Engineer: One arginine on the target is ringed by five binder side chains. What are we looking at?

Analyst: A DinB-like domain-containing protein from Paenibacillaceae, with a 93-residue helical minibinder. The structures and binding effects are all model predictions, so experiments might show something different.

Engineer: Here is the target: MSSEQIRDYLNTYDQLAQALEDLTEEQLKWKAAPASWSVTEVLAHLADHSIVVSFRIRDILADTEVQLPAFHQDAWVSGQHSNSGHAADSLELFRSLLHYNGLLFNRLSAGEWEKSGINFKGEVVSVTDIVRSFTAHVQTHLAQIERIKQGAAVFH

And here is the starting binder: MDEEDLRKAFALYFRLAEIFDKALDGEDEDLEDLFKGENGEFIKELIKKALSYFEKYKGSNEVANEAKERLKKMLEAFEKGDKEKFLKIFNGQ

The predicted pose of the binder on its target:
């Protein structure tokens, strides 16, 4: 894994923090429809996704040979009543996991980056693949956050 | 009345967006299916319906006009079968 890719991983906090800048609690909790996510719920999802990714990486490095867990995003967001929480708390956890995982990433050898597990679809995925996918996943949700912010601005 | 048309337009736009956000999340294997068959026809009709409500809105709200233009470009890419261009436009690229 290149230093640039690790830097992109770590920089996802600043991108999210900037995206949330100047939003009121009302804007953070706004939902376009009952089945839609608020910004608050997106941030909860990102924190939960980082928990699952952190587990998957550690399981690979530990050579458990256990199939990597699936992530049930809608069920997790609803089951945790995520819109009753605060986006700032989710963002704080997200930042802490980036830091903790960043320390781990800086200790990995080239061989360890290429260690692999079997994901829930039966596919072989390396630690490198997982970290690259994490960064891309955050970009998708940054675009989602911008769309929600646009809707909230139109409807207050 | 203009607000009601905008509400319907954005509700459909967000429904469309959520379908693709879930498919792009990597935990869902339906992305390719969204561009073909009955699923593809459903997506195309959803875009067209959202655009119909945006066209009824006669105000000057820049956010609404930007969403309308993005949806137009998405529909063009979808009808050409250009999945890569569709996703770039959807993600704001």
């Amino acid at each position: 894994m290149s230093s640039e890719q690790i830097r992109d991983y770590l920089n996802t906090y600043d991108q999210l923090a900037q995206a949330l800048e100047d939003l009121t609690e009302e804007q953070l909790k706004w939902k376009a429809a009952p089945a839609s996510w608020s910004v608050t719920e997106v941030l909860a999802h990102l924190a939960d996704h980082s928990i699952v990714v952190s587990f998957r990486i550690r399981d690979i490095l530990a050579d458990t040979e256990v199939q990597l867990p699936a992530f049930h995003q809608d069920a997790w967001v609803s089951g945790q009543h995520s819109n009753s929480g605060h986006a700032a708390d989710s963002l704080e956890l997200f930042r802490s996991l980036l830091h903790y995982n960043g320390l781990l990433f800086n200790r990995l050898s080239a061989g360890e980056w290429e260690k692999s597990g079997i994901n829930f679809k039966g596919e072989v995925v390396s630690v490198t693949d997982i970290v690259r996918s994490f960064t891309a996943h955050v970009q998708t949700h940054l675009a989602q956050i911008e769309r929600i912010k646009q809707g909230a601005a139109v409807f207050h | 009345m203009d607000e009601e048309d905008l509400r319907k337009a954005f509700a459909l736009y967000f429904r469309l967006a959520e379908i693709f956000d879930k498919a792009l999340d990597g935990e869902d294997e339906d992305l390719e299916d969204l561009f073909k068959g009955e699923n593809g026809e459903f997506i195309k009709e959803l875009i067209k319906k959202a655009l119909s409500y945006f066209e009824k809105y006669k105000g000057s709200n820049e956010v609404a006009n930007e969403a309308k233009e993005r949806l137009k470009k998405m529909l063009e890419a979808f009808e050409k079968g250009d999945k890569e261009k569709f996703l770039k436009i959807f993600n704001g690229q």

Analyst: That arginine is the target's Arg147, met by the binder's Tyr13, Phe14, Ala17, Asp21 and Phe90. Binder helix 1 runs past it, from the target's Phe155 at one end to His137 and His141 at the other.

Engineer: Do V63I and F90L make this a better binder?

Analyst: Yes, by prediction, and the pair becomes the running best. Ile63, on helix 4, covers the target's Gln150 and Val154 as valine did. Leu90, on helix 5, keeps a backbone hydrogen bond to the target's Arg147 but gives up the ring's packing. Neither change can be credited alone.

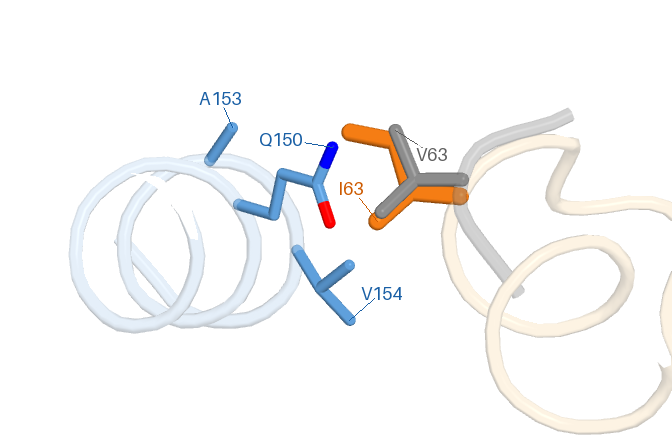
V63I beside the target's Gln150 and Val154, with the old side chain gray, the new one orange and target residues blue. In every panel, a dashed line is a polar contact in that particular model; the text goes by what most predictions agree on, which may be fewer bonds.

Engineer: Is F14Y beneficial, detrimental or neutral?

Analyst: Detrimental in the model, so Phe14 stays. It lies against the target's Trp30, Ala32, Arg147 and Ile148. Tyrosine adds hydrogen bonds to the backbone of Arg147 and Gly151 but leaves Ile148. This largely nonpolar pocket may accommodate the hydroxyl poorly.

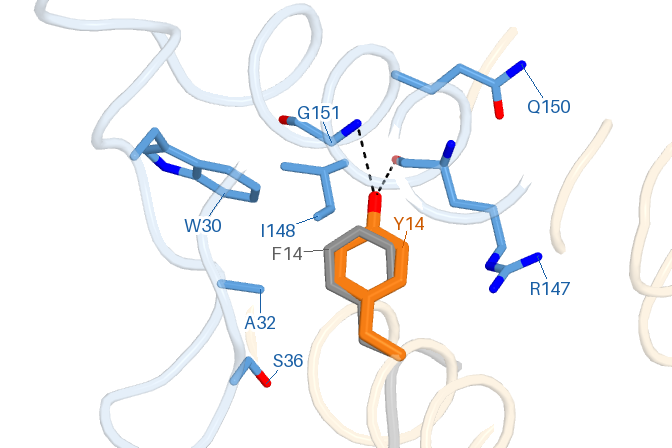
F14Y among the target's Trp30, Ala32, Arg147, Ile148 and Gly151.

Engineer: Is the effect of D21S on affinity positive, negative or null?

Analyst: Predicted negative, and it is dropped. Asp21, on helix 1, forms a salt bridge with the target's Arg147 and rests on Thr140 and Gln144. Serine is uncharged and only grazes the surface, so the lost charge pair is the likely cost.

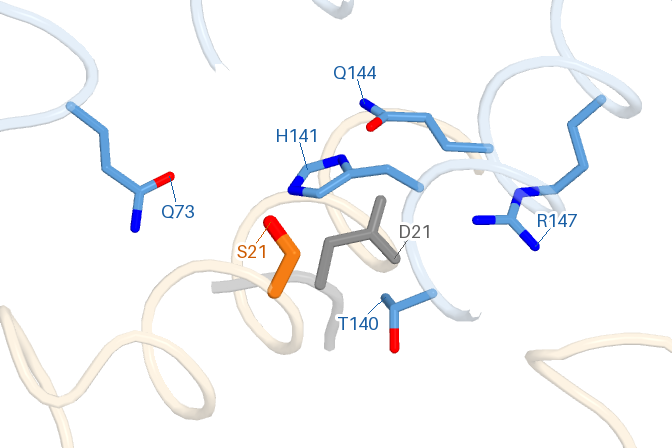
D21S near the target's Thr140, Gln144 and Arg147.

Engineer: Do F10L and D25Y improve the binder?

Analyst: No, it is predicted to be worse, and neither is kept. Leu10 still meets the target's Val154 and Phe155. Tyr25 trades aspartate's hydrogen bonds to the target's Gln73 and His137 for one to Thr140. A bulky ring may suit that polar cluster less well, though this round cannot separate the changes.

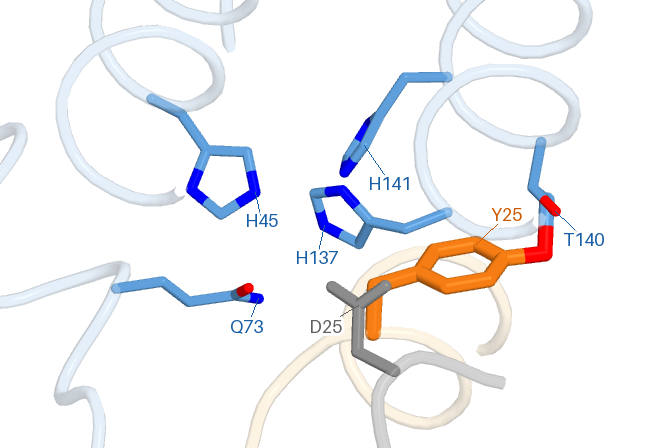
D25Y with the target's Gln73, His137, Thr140 and His141.

Engineer: How would you label D21P with N91Y?

Analyst: Strongly detrimental in the model, so both go. Pro21 loses the salt bridge to the target's Arg147, and proline, lacking a backbone NH, may also distort helix 1. Tyr91 extends asparagine's contact with the target's Ala143 to Thr140, but its own effect is unclear.

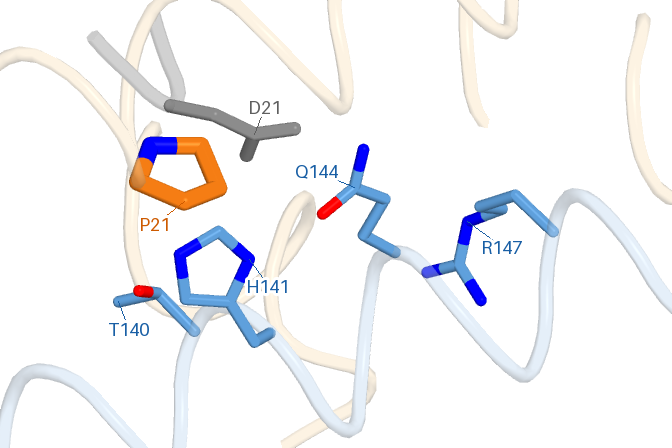
D21P beside the target's Thr140, His141, Gln144 and Arg147.

Engineer: What is the effect of E3D and K22T on affinity?

Analyst: Negative, as computed, and the running best stands. The shorter Asp3 no longer holds on to the target's Phe155. Thr22 only brushes the target's Gln73 and loses lysine's salt bridge with Asp74. Either loss of reach could matter.

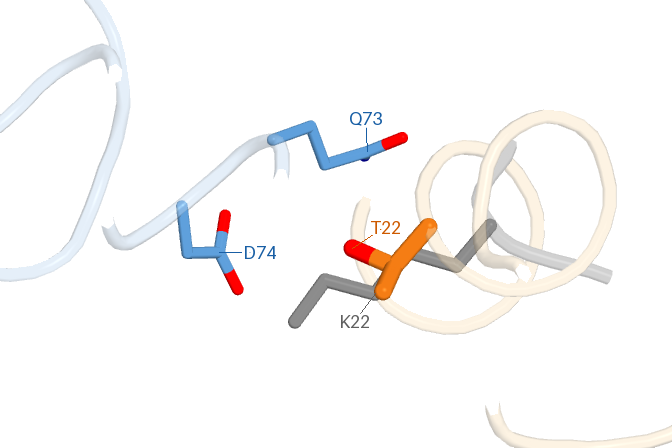
K22T facing the target's Gln73 and Asp74.

Engineer: Do E3Q and N91F give a better binder?

Analyst: No, a worse one by prediction, so they are set aside. Gln3 keeps glutamate's contact with the target's Phe155. Phe91 adds the target's Thr140 to Ala143, while the binder's Leu24 loses Thr140. The ring might crowd its neighbor, but the cause is uncertain.

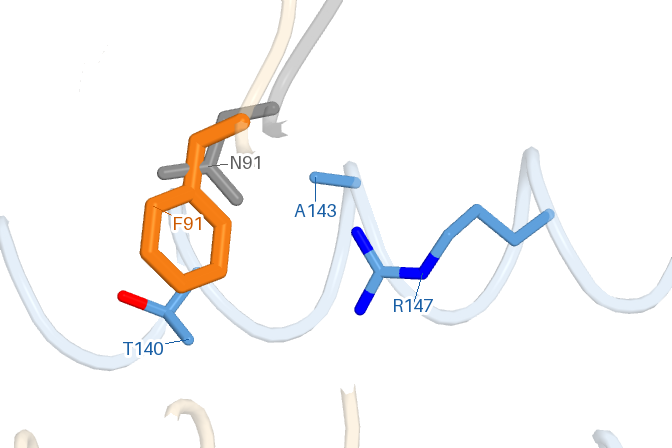
N91F near the target's Thr140, Ala143 and Arg147.

Engineer: Which label fits F10L by itself?

Analyst: Neutral in the model, so Phe10 remains. Leucine keeps the target's Val154 and loses Phe155, which the binder's Phe14 picks up, perhaps compensating. This suggests D25Y was the costly half of the earlier pair.

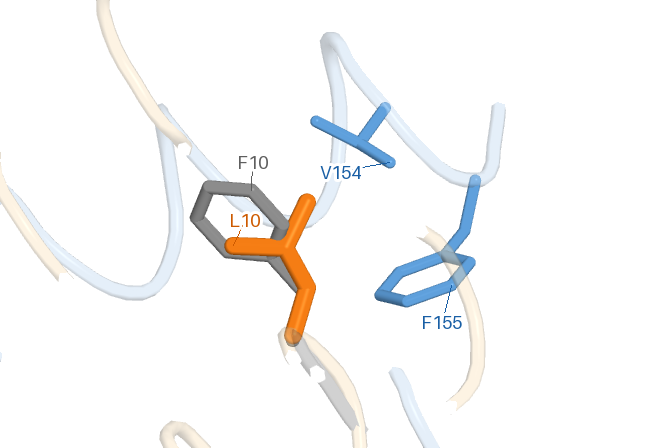
F10L by the target's Val154 and Phe155, with the old binder laid onto the new pose.

Engineer: Are R7N and F14W positive, negative or null for affinity?

Analyst: Predicted to be strongly negative, and both are discarded. Arg7 lay on the target's Phe155, and Phe14 in the Trp30 pocket. The new complex is too uncertain to read contacts from. Tryptophan may be too large, but shortening residue 7 could also contribute.

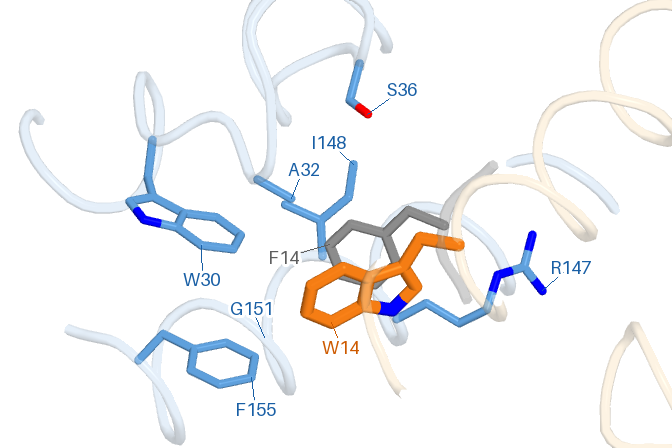
F14W with the target's Trp30, Ala32, Arg147 and Ile148.

Engineer: Does F14L make a better binder?

Analyst: Yes, the model favors it, and it joins the running best. Leucine touches the same target residues: Trp30, Ala32, Arg147 and Ile148. Meanwhile the binder's Phe10 gains Gly151 and Leu90 settles against Arg147. Given the tyrosine and tryptophan results, a compact nonpolar side chain probably lets the helix seat better.

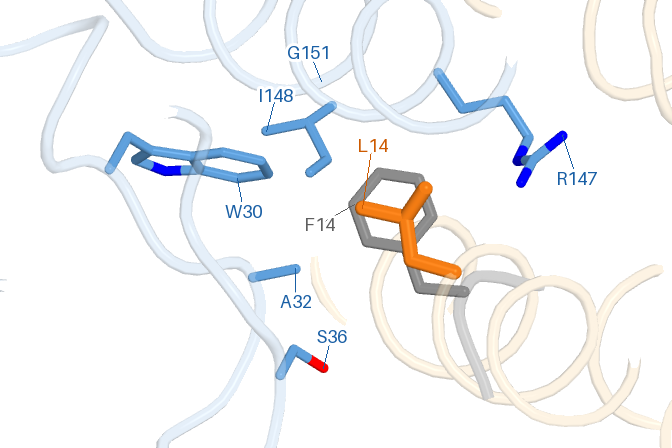
F14L among the target's Trp30, Ala32, Arg147 and Ile148.

Engineer: What label goes on A17S with E27Y?

Analyst: Detrimental, as modelled, and neither carries forward. Ser17 adds a hydrogen bond to the target's Arg147, which alanine simply rested against. Tyr27, in the loop after helix 1, lies on the target's Ala70, Phe71 and Phe120 but loses glutamate's salt bridge with Arg56. That loss may outweigh the gains.

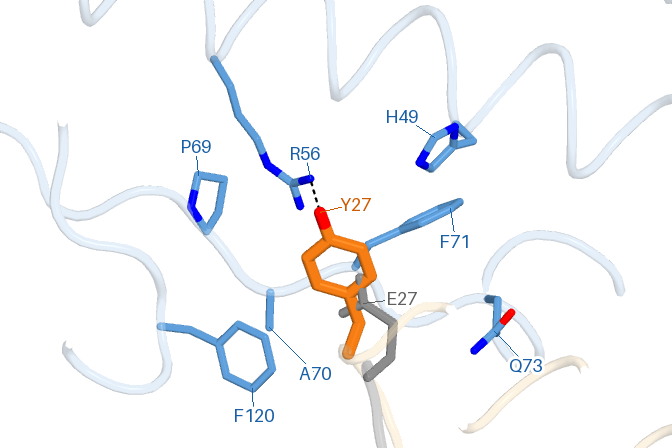
E27Y near the target's Arg56, Ala70, Phe71 and Phe120.

Engineer: Which way does A17H move affinity?

Analyst: Sharply down in the prediction, so Ala17 stays. Histidine still touches the target's Arg147, but the binder's Leu14, Asp21 and Leu24 lose Trp30, Gln144 and Thr140 respectively. The ring seems too big for the gap and may prop the helix away.

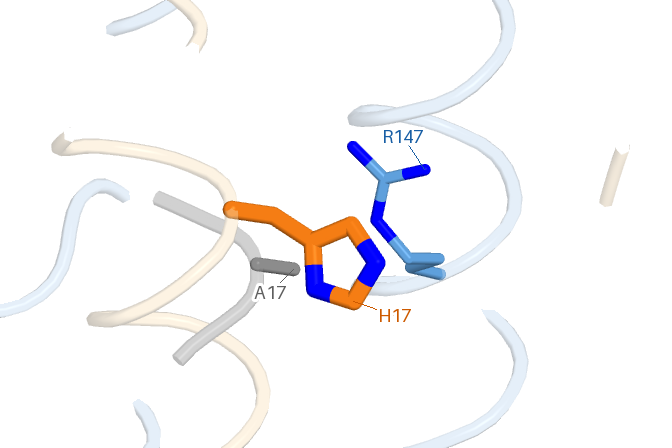
A17H against the target's Arg147.

Engineer: Is the binder better with L24R and R70Y?

Analyst: No, it is predicted to be far worse, and both are dropped. Arg24 keeps leucine's contact with the target's Thr140 and adds a hydrogen bond. On helix 4, Tyr70 loses arginine's faint contact with the target's Gln150. The binder's Leu90 also loses its backbone bond to Arg147. These shifts don't reveal which change is responsible.

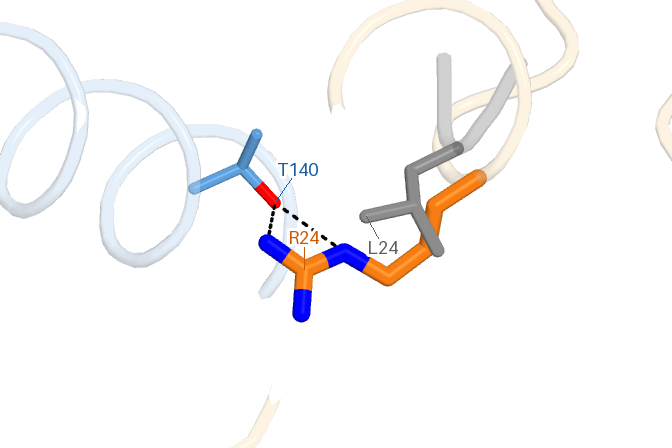
L24R beside the target's Thr140.

Engineer: Beneficial, detrimental or neutral for F10L with E27Q?

Analyst: Strongly detrimental by prediction, leaving the running best unchanged. Leu10 keeps the target's Val154 and Phe155 but loses Gly151. Gln27 bonds to the backbone of the target's Phe71, yet has no charge to pair with Arg56. That lost bridge is the likelier cause, although F10L was neutral only before Leu14 arrived.

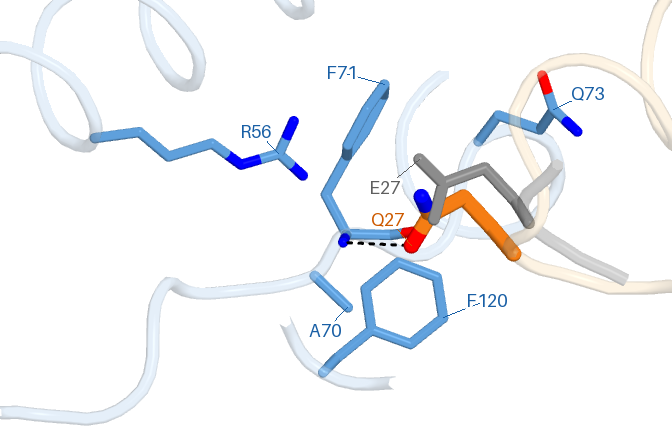
E27Q with the target's Arg56, Phe71 and Phe120.

Engineer: What do E18P and L90T do to affinity?

Analyst: The computed effect is strongly negative, so neither stays. Glu18 only skimmed the target around Ser36 and Trp37, while Leu90 met Arg147. No reliable arrangement emerges for the variant. Proline may disrupt helix 1, though threonine's share is unknown.

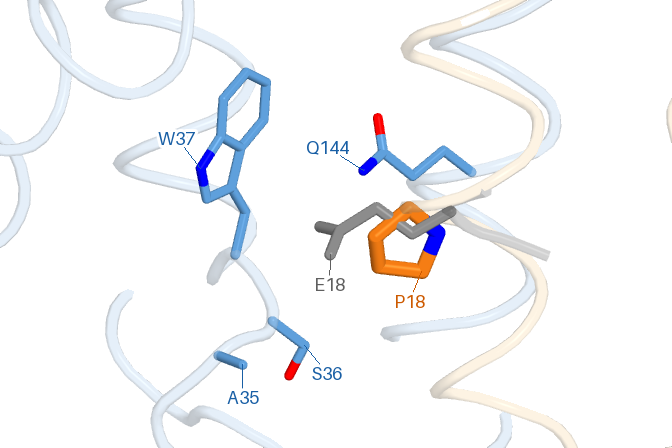
E18P near the target's Ala35, Ser36, Trp37 and Gln144.

Engineer: Do F10Y and A17T make a better binder?

Analyst: Yes, in the model, and both enter the running best. Tyr10 keeps the target's Gly151 and Phe155, exchanges Val154 for Gln150, and hydrogen-bonds to the backbone of Arg147. Thr17 also bonds to Arg147 and, unlike histidine, seems small enough to fit. Either or both may supply the gain.

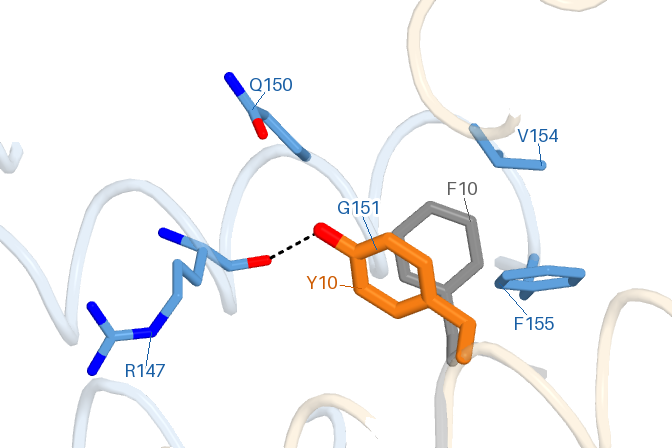
F10Y with the target's Arg147, Gln150, Gly151 and Phe155.

Engineer: And the label for E3I with N91L?

Analyst: Beneficial by prediction, and both are kept. Ile3 lies against the target's Phe155, which glutamate by now only grazed. Leu91 trades asparagine's marginal contact with the target's Ala143 for Thr140. Nonpolar side chains plausibly suit these edges, but aromatics at 91 also reached Thr140 in poorer designs, so that contact alone is no explanation.

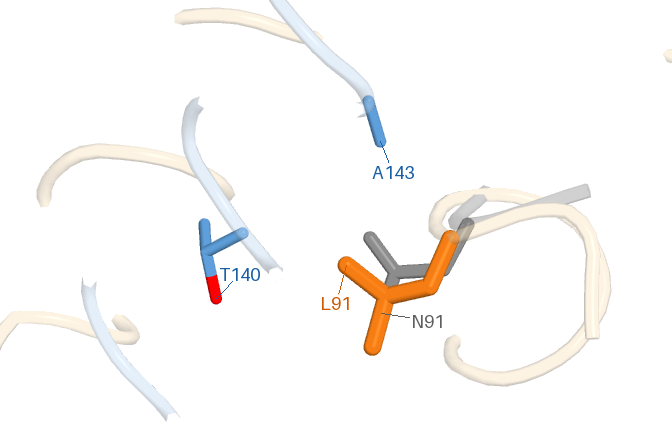
N91L beside the target's Thr140 and Ala143.

Engineer: Which design comes out best overall?

Analyst: That one, carrying E3I, F10Y, F14L, A17T, V63I, F90L and N91L. It is predicted to be far better than the start, with a confidently modelled interface. Its sequence is: MDIEDLRKAYALYLRLTEIFDKALDGEDEDLEDLFKGENGEFIKELIKKALSYFEKYKGSNEIANEAKERLKKMLEAFEKGDKEKFLKILLGQ

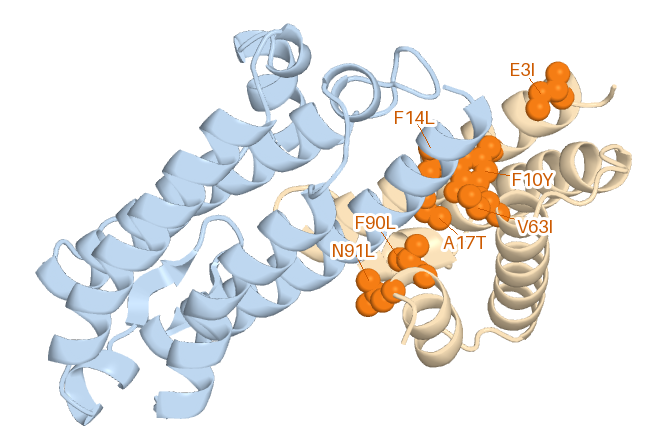
The final complex, with the target pale blue, the binder pale orange and side chains that differ from the start as orange spheres.

Engineer: So what does this target want from a binder?

Analyst: The predictions favor a helix fitted around the target's Arg147, with aspartate at binder position 21 for the salt bridge, a small residue such as threonine at 17, and tyrosine at 10 reaching the backbone. Position 14 prefers leucine in the target's Trp30 and Ile148 pocket.

At the polar end, they favor keeping the binder's Lys22 for the target's Asp74, Asp25 for the histidines, and Glu27 for Arg56. Aliphatic side chains at binder positions 3, 24, 63, 90 and 91 complete the favored design, though their evidence comes from paired changes.

They argue against larger rings at 14, bulk at 17 or 25, proline within helix 1, and giving up a salt bridge for extra packing or a hydrogen bond.